Designing a minibinder against a Bacteroidota sugar transporter

The target is a sugar transporter from Bacteroidota.

Target sequence: MKKLGLLVATLMITIGAFAQIEAPVKWSYAAKRISPTEAVVFLKATIQPGWHIYSQNVKEGGPIKTSFVFSPSKDFTLVGKAIEPKPTIKFEKAFKMNVSFFEKEVIFQQKIKVKSANAVTVKGKLEYMVCNDLKCLPPEEVSFTVAVGK

Starting binder sequence: QNQEQLQQLLKLLIAFYRMVKQQVKKAKKKAKKKGKSSVRREIRMLEEMLEQLREMMSLLMELMERMQQ

Computed backbone of the complex, before any changes:
């Protein structure tokens, strides 16, 4: 038992070292109520130097675009799609094409129509792909929850 | 020539990843309406394919990075 437990622990340490994951993007969320019936959900990516994520409007054949899927709720409806600032356009060697992307930080804004003055919880998932000049990480899906106060 | 082939493979993997993601969305919508166990098995299989595609993309991207050095 002691020798087997040591072997398993050694294997787990080895696997962890090979599976070390870079996490160059941190997502944070906020909301602002504009009126009794309107609010904006802010989805912010904070991106480490040298890394970038992509616009929601990336051409087919390119990297995985940033996208948002909001969970259905009786307490609100979506108003249009999420708004993004003007992206940088640059030729990306890995895809042999011009791509639209963001560096440092980006805030996406989703307007919603809330059905009452009461607090509302907004849930959803986002998907993104992050690259630097040398490599990309596989696409990642992130669940989010944000409160819209009174 | 080898870099060009790897870039084409990467584009194909991303396209396949998008297609499988769409199939997952369709299957989840069907399961929500019907709740069938066979649809849940389909979702699990499709999600396993997504994981395999992520691993393949990770390996390919690492190979392409090494060839650029």
């Amino acid at each position: 038992m002691k020798k087997l437990g040591l072997l398993v622990a050694t294997l787990m340490i080895t696997i962890g070292a090979f599976a070390q994951i870079e996490a160059p993007v941190k997502w944070s969320y906020a909301a602002k109520r504009i009126s009794p019936t309107e609010a904006v959900v802010f989805l912010k990516a904070t991106i480490q130097p040298g890394w970038h994520i992509y616009s929601q409007n990336v051409k087919e054949g390119g990297p995985i675009k940033t996208s948002f899927v909001f969970s259905p709720s009786k307490d609100f409806t979506l108003v249009g799609k999420a708004i993004e600032p003007k992206p940088t356009i640059k030729f990306e060697k890995a895809f042999k094409m011009n791509v639209s992307f963001f560096e440092k930080e980006v805030i996406f804004q989703q307007k919603i129509k809330v059905k009452s003055a009461n607090a509302v919880t907004v849930k959803g998932k986002l998907e993104y792909m992050v690259c630097n000049d040398l490599k990309c990480l596989p696409p990642e899906e992130v669940s989010f929850t944000v409160a819209v106060g009174k | 020539q080898n870099q060009e082939q790897l870039q084409q493979l990467l584009k194909l993997l991303i396209a396949f990843y998008r297609m499988v993601k769409q199939q997952v969305k369709k299957a989840k919508k069907k399961a929500k309406k019907k709740g069938k166990s066979s649809v849940r098995r389909e979702i699990r299989m499709l999600e396993e394919m997504l994981e395999q595609l992520r691993e393949m993309m990770s390996l390919l991207m690492e190979l392409m990075e090494r060839m650029q050095q």

All structures and changes in binding described here are computed predictions, not laboratory measurements.

1. What does I14E+K28Y do to the starting binder? Prediction: The pair is computed to be unfavorable, so the starting design remains the current lead. In the binder's first helix, I14 rests against target I64, F95 and M129, while K28 lies near the like-charged target K125. The mutant cannot be placed reliably on the target. Burying a charged glutamate in that hydrophobic patch is a plausible cause, though the two mutations are not separated.

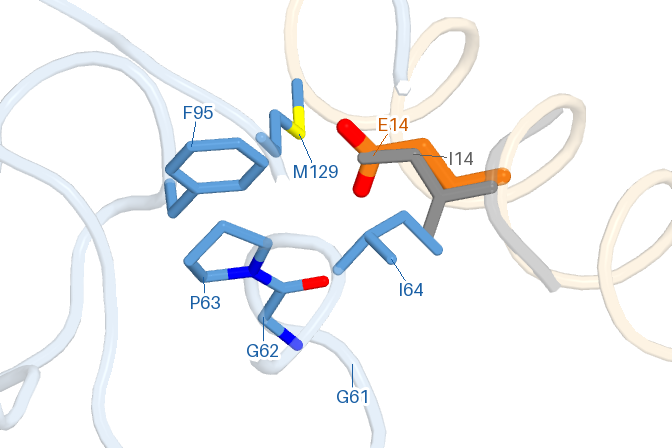
I14E overlaid on the earlier pose near target I64, F95 and M129, with the old side chain gray, the new one orange and target residues blue. These views use one predicted model apiece and draw its polar contacts as dashes; the text goes by what most predictions agree on, which may be fewer bonds.

2. How does L10V+Y17L fare? Prediction: It is disfavored by the calculation and is dropped. Binder L10 has no steady contact here, but Y17, also in the first helix, lies against target I64, E127 and P139 and hydrogen bonds to E127. Leucine has neither the ring nor the hydroxyl, which may be why no dependable binding arrangement emerges.

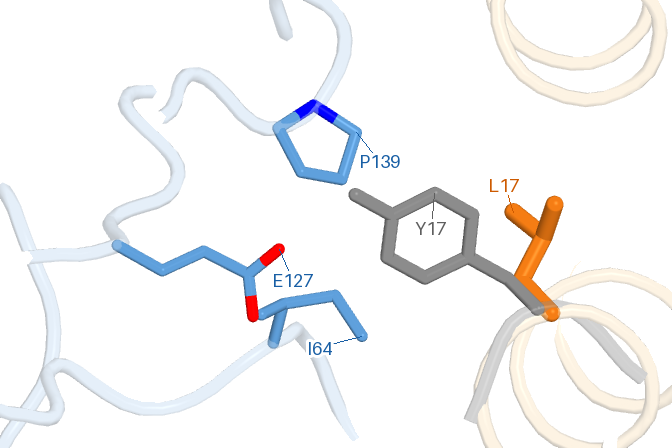
Y17L overlaid on the earlier pose, with target I64, E127 and P139.

3. What follows from L10G+R18M? Prediction: This design is less likely to bind, by the model, and the lead stands. Binder R18, in the first helix, hydrogen bonds to the backbone of target G62 and P63 and touches I64. The mutant's placement is uncertain. Methionine cannot donate those bonds, and glycine tends to loosen a helix, so either mutation could be responsible.

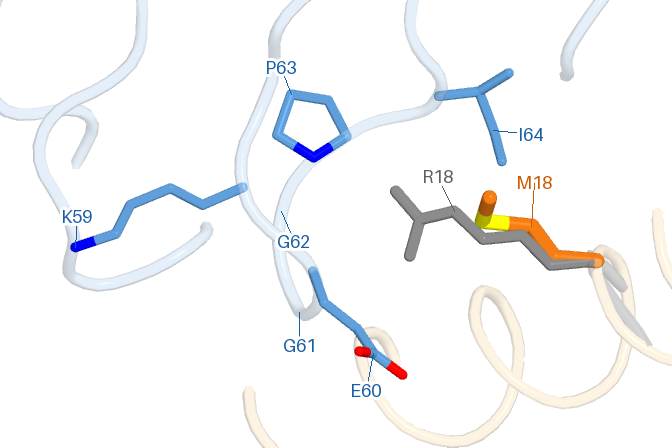
R18M overlaid on the earlier pose, beside target G62, P63 and I64.

4. What is the effect of Y17D+E65A? Prediction: The mutations are predicted to impair binding and are not kept. Aspartate replaces the binder's Y17 ring with a short acid that could repel target E127. In the second helix, alanine removes most of the E65 side chain that leans on target K135. With no reliable complex for the mutant, both explanations are inferences.

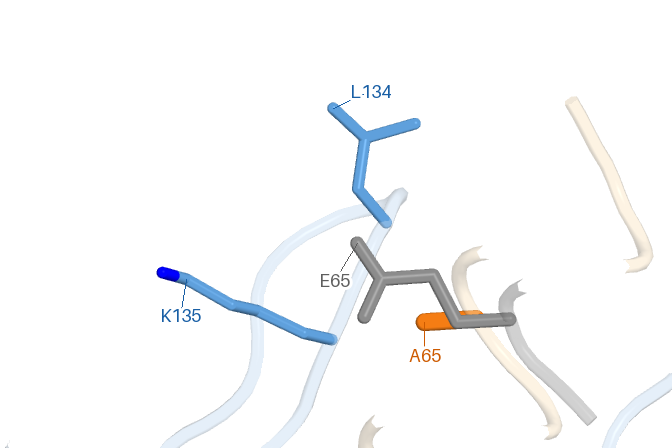
E65A beside target L134 and K135.

5. How does I14L+L59I compare with the current lead? Prediction: It is favored by the calculation and becomes the current lead. Binder L14 keeps the contacts with target I64, F95 and M129 and also reaches P139, while binder E4 gains a salt bridge to target K96. Position 59, in the second helix, has no lasting contact before or after. Leucine's different branching may fit the hydrophobic patch better, although it is not tested alone.

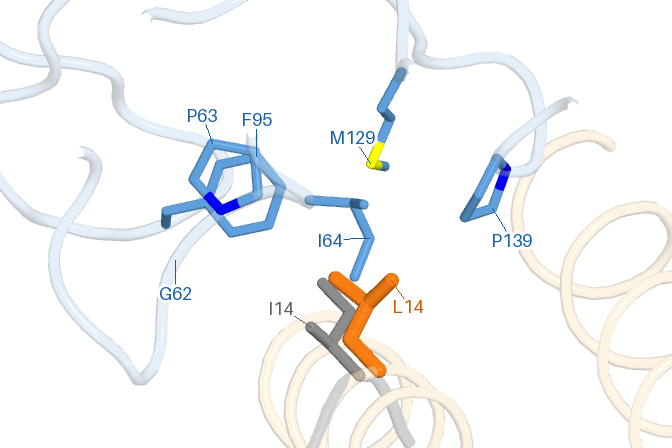
I14L among target I64, F95, M129 and P139.

6. What happens with M61F? Prediction: This mutation is predicted to improve binding and is carried forward. In the binder's second helix, M61 sits against the target loop residues C136, L137 and P138. Phenylalanine retains all of these and adds target M129. Its broad, rigid ring probably covers this nonpolar surface more fully than a flexible methionine does.

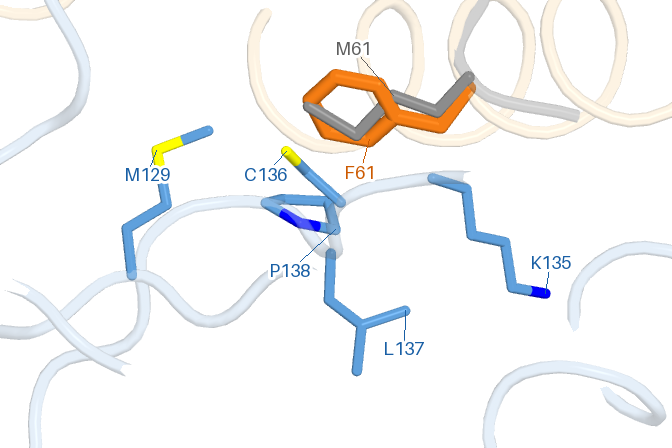
M61F with target M129, C136, L137 and P138.

7. What does R54Y+I59M do? Prediction: The pair is computed to be unfavorable, leaving the lead unchanged. In the lead's second helix, R54 contacts target P138 and hydrogen bonds to the backbone of P139. Tyrosine keeps the contact but not the bond, and binder R18 also loses its bond to the target P63 backbone. Binder position 59 still has no steady partner, so the missing hydrogen bonds seem the likelier cause.

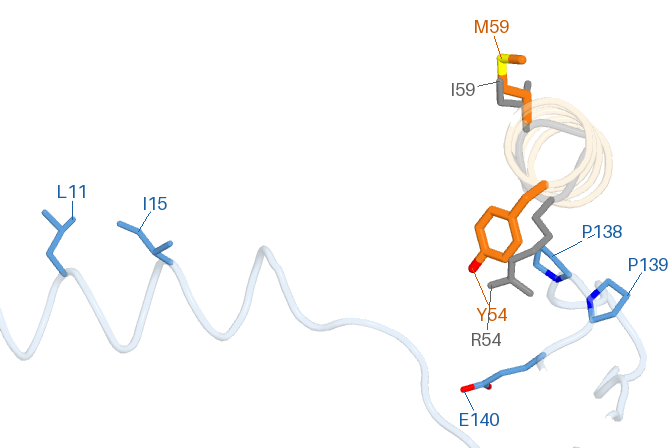
R54Y+I59M, with target residues including P138, P139 and E140.

8. How does L9I+S58R fare? Prediction: It is predicted to be advantageous, and both mutations join the current lead. Binder S58, in the second helix, only grazes target P138, whereas the longer arginine settles against it. Neither leucine nor isoleucine at binder position 9 engages the target. The gain may come from arginine's hydrocarbon stem covering the proline ring, but a contribution from L9I cannot be excluded.

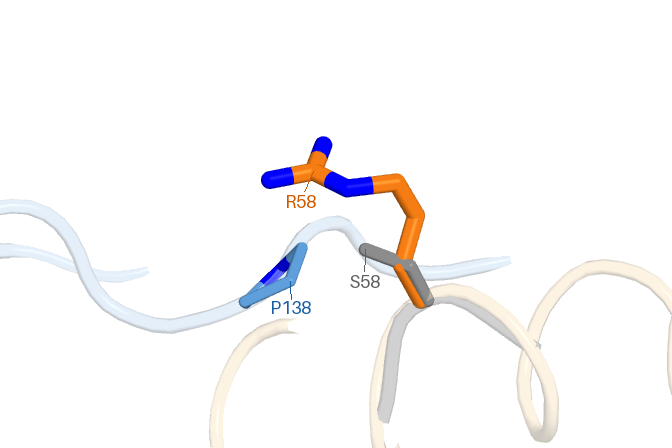
S58R next to target P138.

9. What comes of Y17H+K21R+E65R? Prediction: The combination is predicted to be severely damaging and is discarded. In the lead, Y17 hydrogen bonds to target E127, K21 forms salt bridges with target E127 and E141, and E65 pairs with target K135. The mutant has no trustworthy placement. K21R preserves charge, but histidine shortens the reach of position 17 and E65R could turn attraction into repulsion. Their individual shares are unknown.

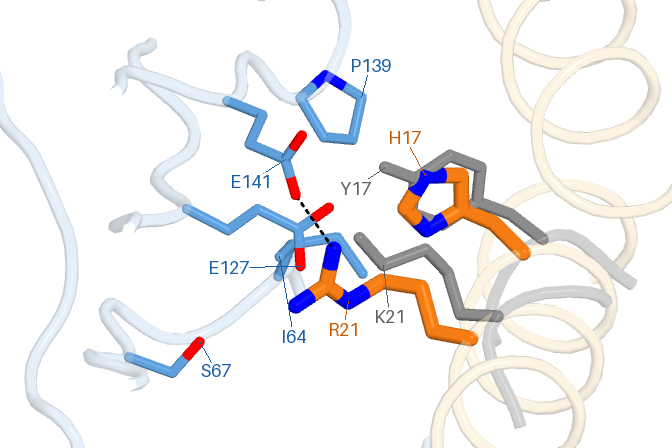
Y17H+K21R near target I64, E127, P139 and E141.

10. What is the effect of K26A+K28E+S37A? Prediction: These mutations are predicted to be tolerated, with essentially no change, and the current lead is retained. Binder positions 26 and 37 make no regular contact in either form. K28E removes a positive charge near target K125, but the glutamate finds no stable partner in this design. Relieving that repulsion apparently brings no net benefit in this combination.

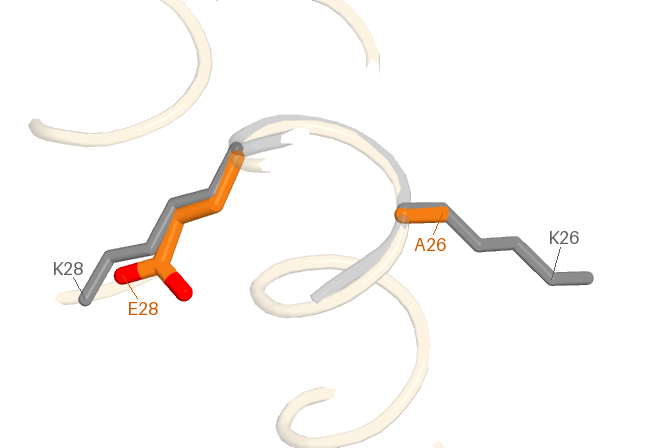
K28E+K26A, with the old binder overlaid on the new pose and no target residue near enough to draw.

11. What happens with R54W+M57V? Prediction: The design is much less likely to bind, by the model, and is set aside. Tryptophan spreads over target C136 through P139 but lacks arginine's backbone bond, while valine loses the hold that binder M57 has on target P138 and P139. The binder shifts, gaining contacts with target A94 and G61. Meanwhile its L14 leaves target I64 and M129, and its Y17 no longer bonds to target E127. The new contacts seem a poor exchange for the old.

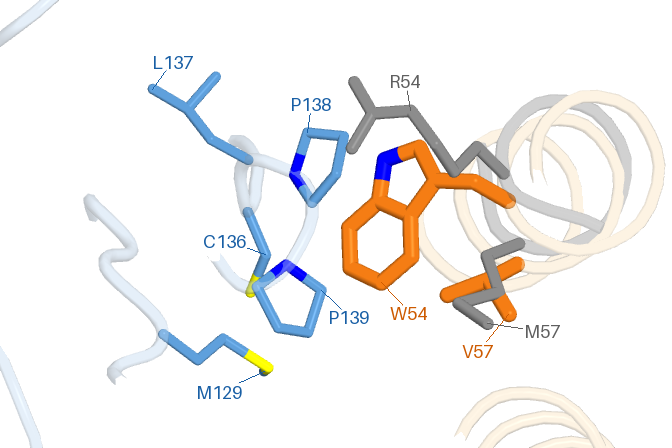
R54W+M57V near target C136 through P139, with the old binder overlaid on the new pose.

12. What does R54F do on its own? Prediction: It is strongly disfavored by the calculation, so R54 stays. Phenylalanine lies against target P138 and P139 but cannot hydrogen bond to the P139 backbone. Tyrosine and tryptophan also lose that bond, which suggests that the site needs arginine's polar, charged tip more than added aromatic surface.

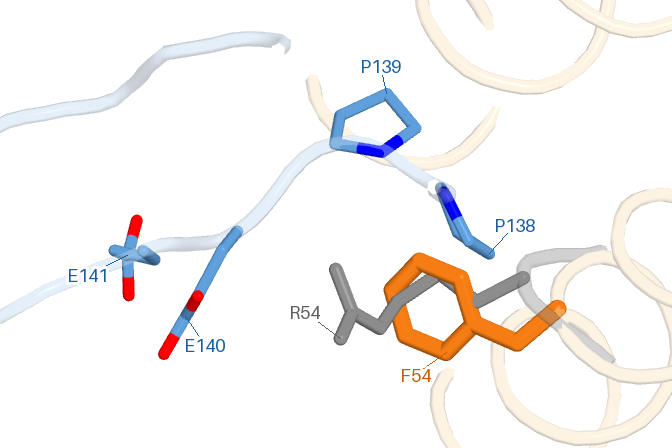
R54F beside target P138, P139, E140 and E141.

13. How does K11I+L14F compare with the current lead? Prediction: It is predicted to impair binding and is not adopted. Binder K11, in the first helix, runs along target F95 and hydrogen bonds to its backbone, whereas isoleucine merely brushes target G61. F14 keeps leucine's partners and adds target P63, but binder L10 loses a contact with target F95. A looser grip around F95 may explain the result, whether it comes from losing lysine or from the bulkier ring.

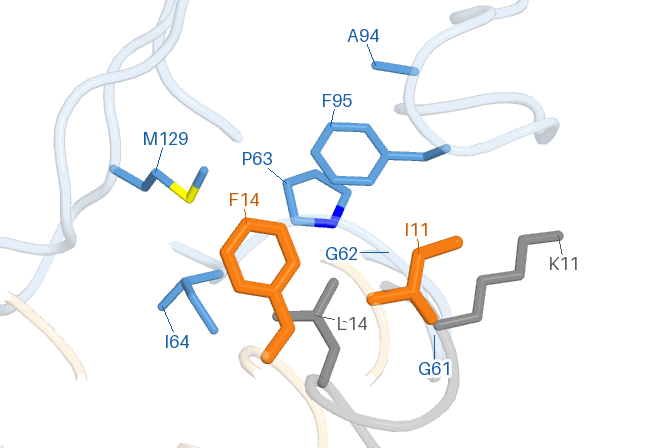
L14F+K11I among target G61, P63, I64, F95 and M129.

14. What follows from Y17E+R18A? Prediction: The pair is computed to be highly unfavorable, and the lead is unchanged. The model finds no convincing way to seat this binder. Glutamate gives up the ring that meets target I64 and P139 and may repel target E127, while alanine cannot reach the backbone of target G62 and P63. Two neighboring anchors are probably lost together.

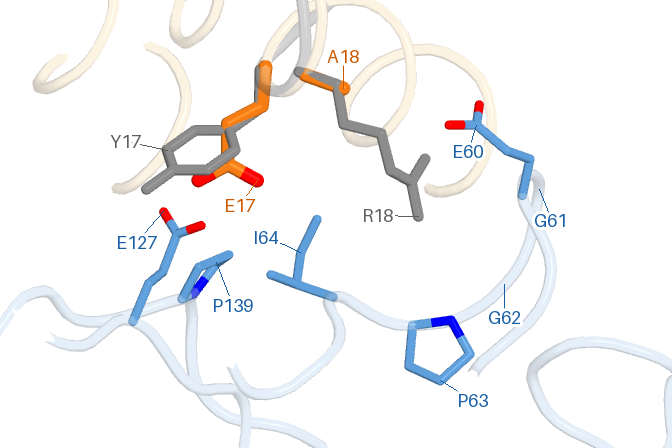
R18A+Y17E overlaid on the earlier pose, near target G62, P63, I64, E127 and P139.

15. How does Q7I+Y17F+R54L fare? Prediction: It is predicted to impair binding greatly and goes no further. In the lead, Q7 hydrogen bonds to the target K93 backbone, Y17 to target E127, and R54 to the target P139 backbone. None of the nonpolar replacements can make those bonds, and the mutant's position is unresolved. Hydrophobic contact alone appears insufficient, though no single mutation can be blamed.

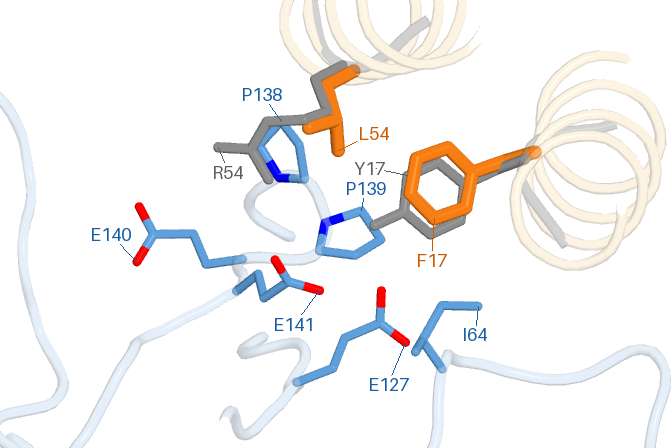
Y17F+R54L overlaid on the earlier pose, with target I64, E127, P138 and P139.

16. What is the effect of Q7L+F61H+E65L? Prediction: The calculation heavily disfavors this design, and the lead stands. No reliable complex is obtained, so the explanation rests on the old contacts. Leucines cannot reproduce the bond from binder Q7 to target K93 or the salt bridge from binder E65 to target K135. Histidine is also more polar than phenylalanine and may suit target M129, C136, L137 and P138 less well.

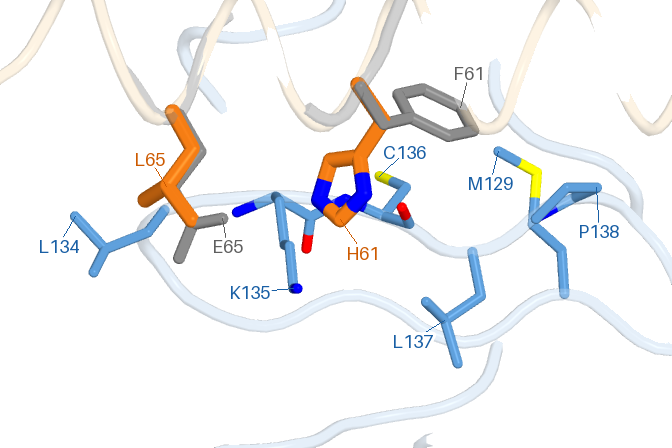
F61H+E65L overlaid on the earlier pose, near target M129 and K135 through P138.

17. What comes of K25R+K28E+E47R? Prediction: The combination is computed to be favorable and becomes the current lead. Binder E28 now forms a salt bridge with target K125. In the second helix, R47 pairs with target E141 where E47 had no steady partner, although it also approaches the like-charged target K125. Binder R25 gains only a glancing contact with target V69. Since K28E makes no bridge in design 10, the charges may work as a group.

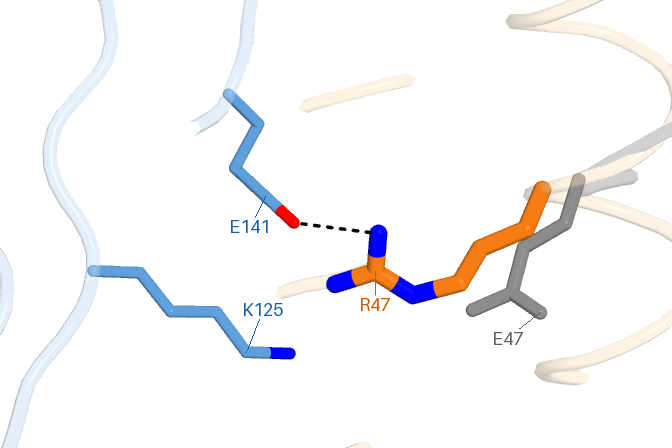
E47R with target K125 and E141.

The best design overall is design 17, which carries L9I+I14L+K25R+K28E+E47R+S58R+L59I+M61F. By the model, it is far more likely to bind than the starting design, and its interface is predicted with confidence.

Final binder sequence: QNQEQLQQILKLLLAFYRMVKQQVRKAEKKAKKKGKSSVRREIRMLREMLEQLREMMRILFELMERMQQ

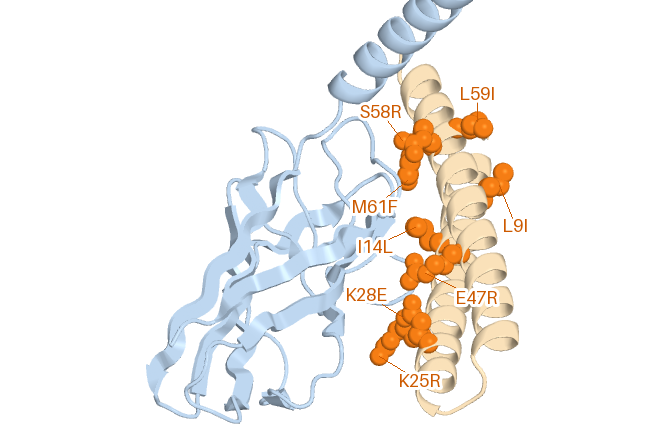
The whole final complex, with the target pale blue, the binder pale orange and side chains that differ from the start as orange spheres.

What does this target want from a binder? The predictions favor a hydrophobic center built from both helices. Leucine at binder position 14 meets target I64, F95 and M129, with binder L10 also against F95. Phenylalanine at 61, the only gain shown by a single mutation, covers target M129 and C136 through P138. Long side chains at binder 57 and 58, here methionine and arginine, rest on target P138.

Around that center, the predictions favor hydrogen bond donors. Binder Q7, K11, R18 and R54 reach the backbone of target loops, and Y17 supplies both a ring for packing and a hydroxyl for target E127. Complementary charges complete the interface: binder E4, E28 and E65 face target K96, K125 and K135, respectively, while binder K21 pairs with target E127 and E141, and binder R47 with E141.

The predictions argue against trading these donors for hydrophobic bulk, most clearly at binder position 54. They also disfavor designs that replace Y17, put an acid at 14 or histidine at 61, shorten 57, or remove the negative charge at 65, although those warnings all come from mutations made in combination.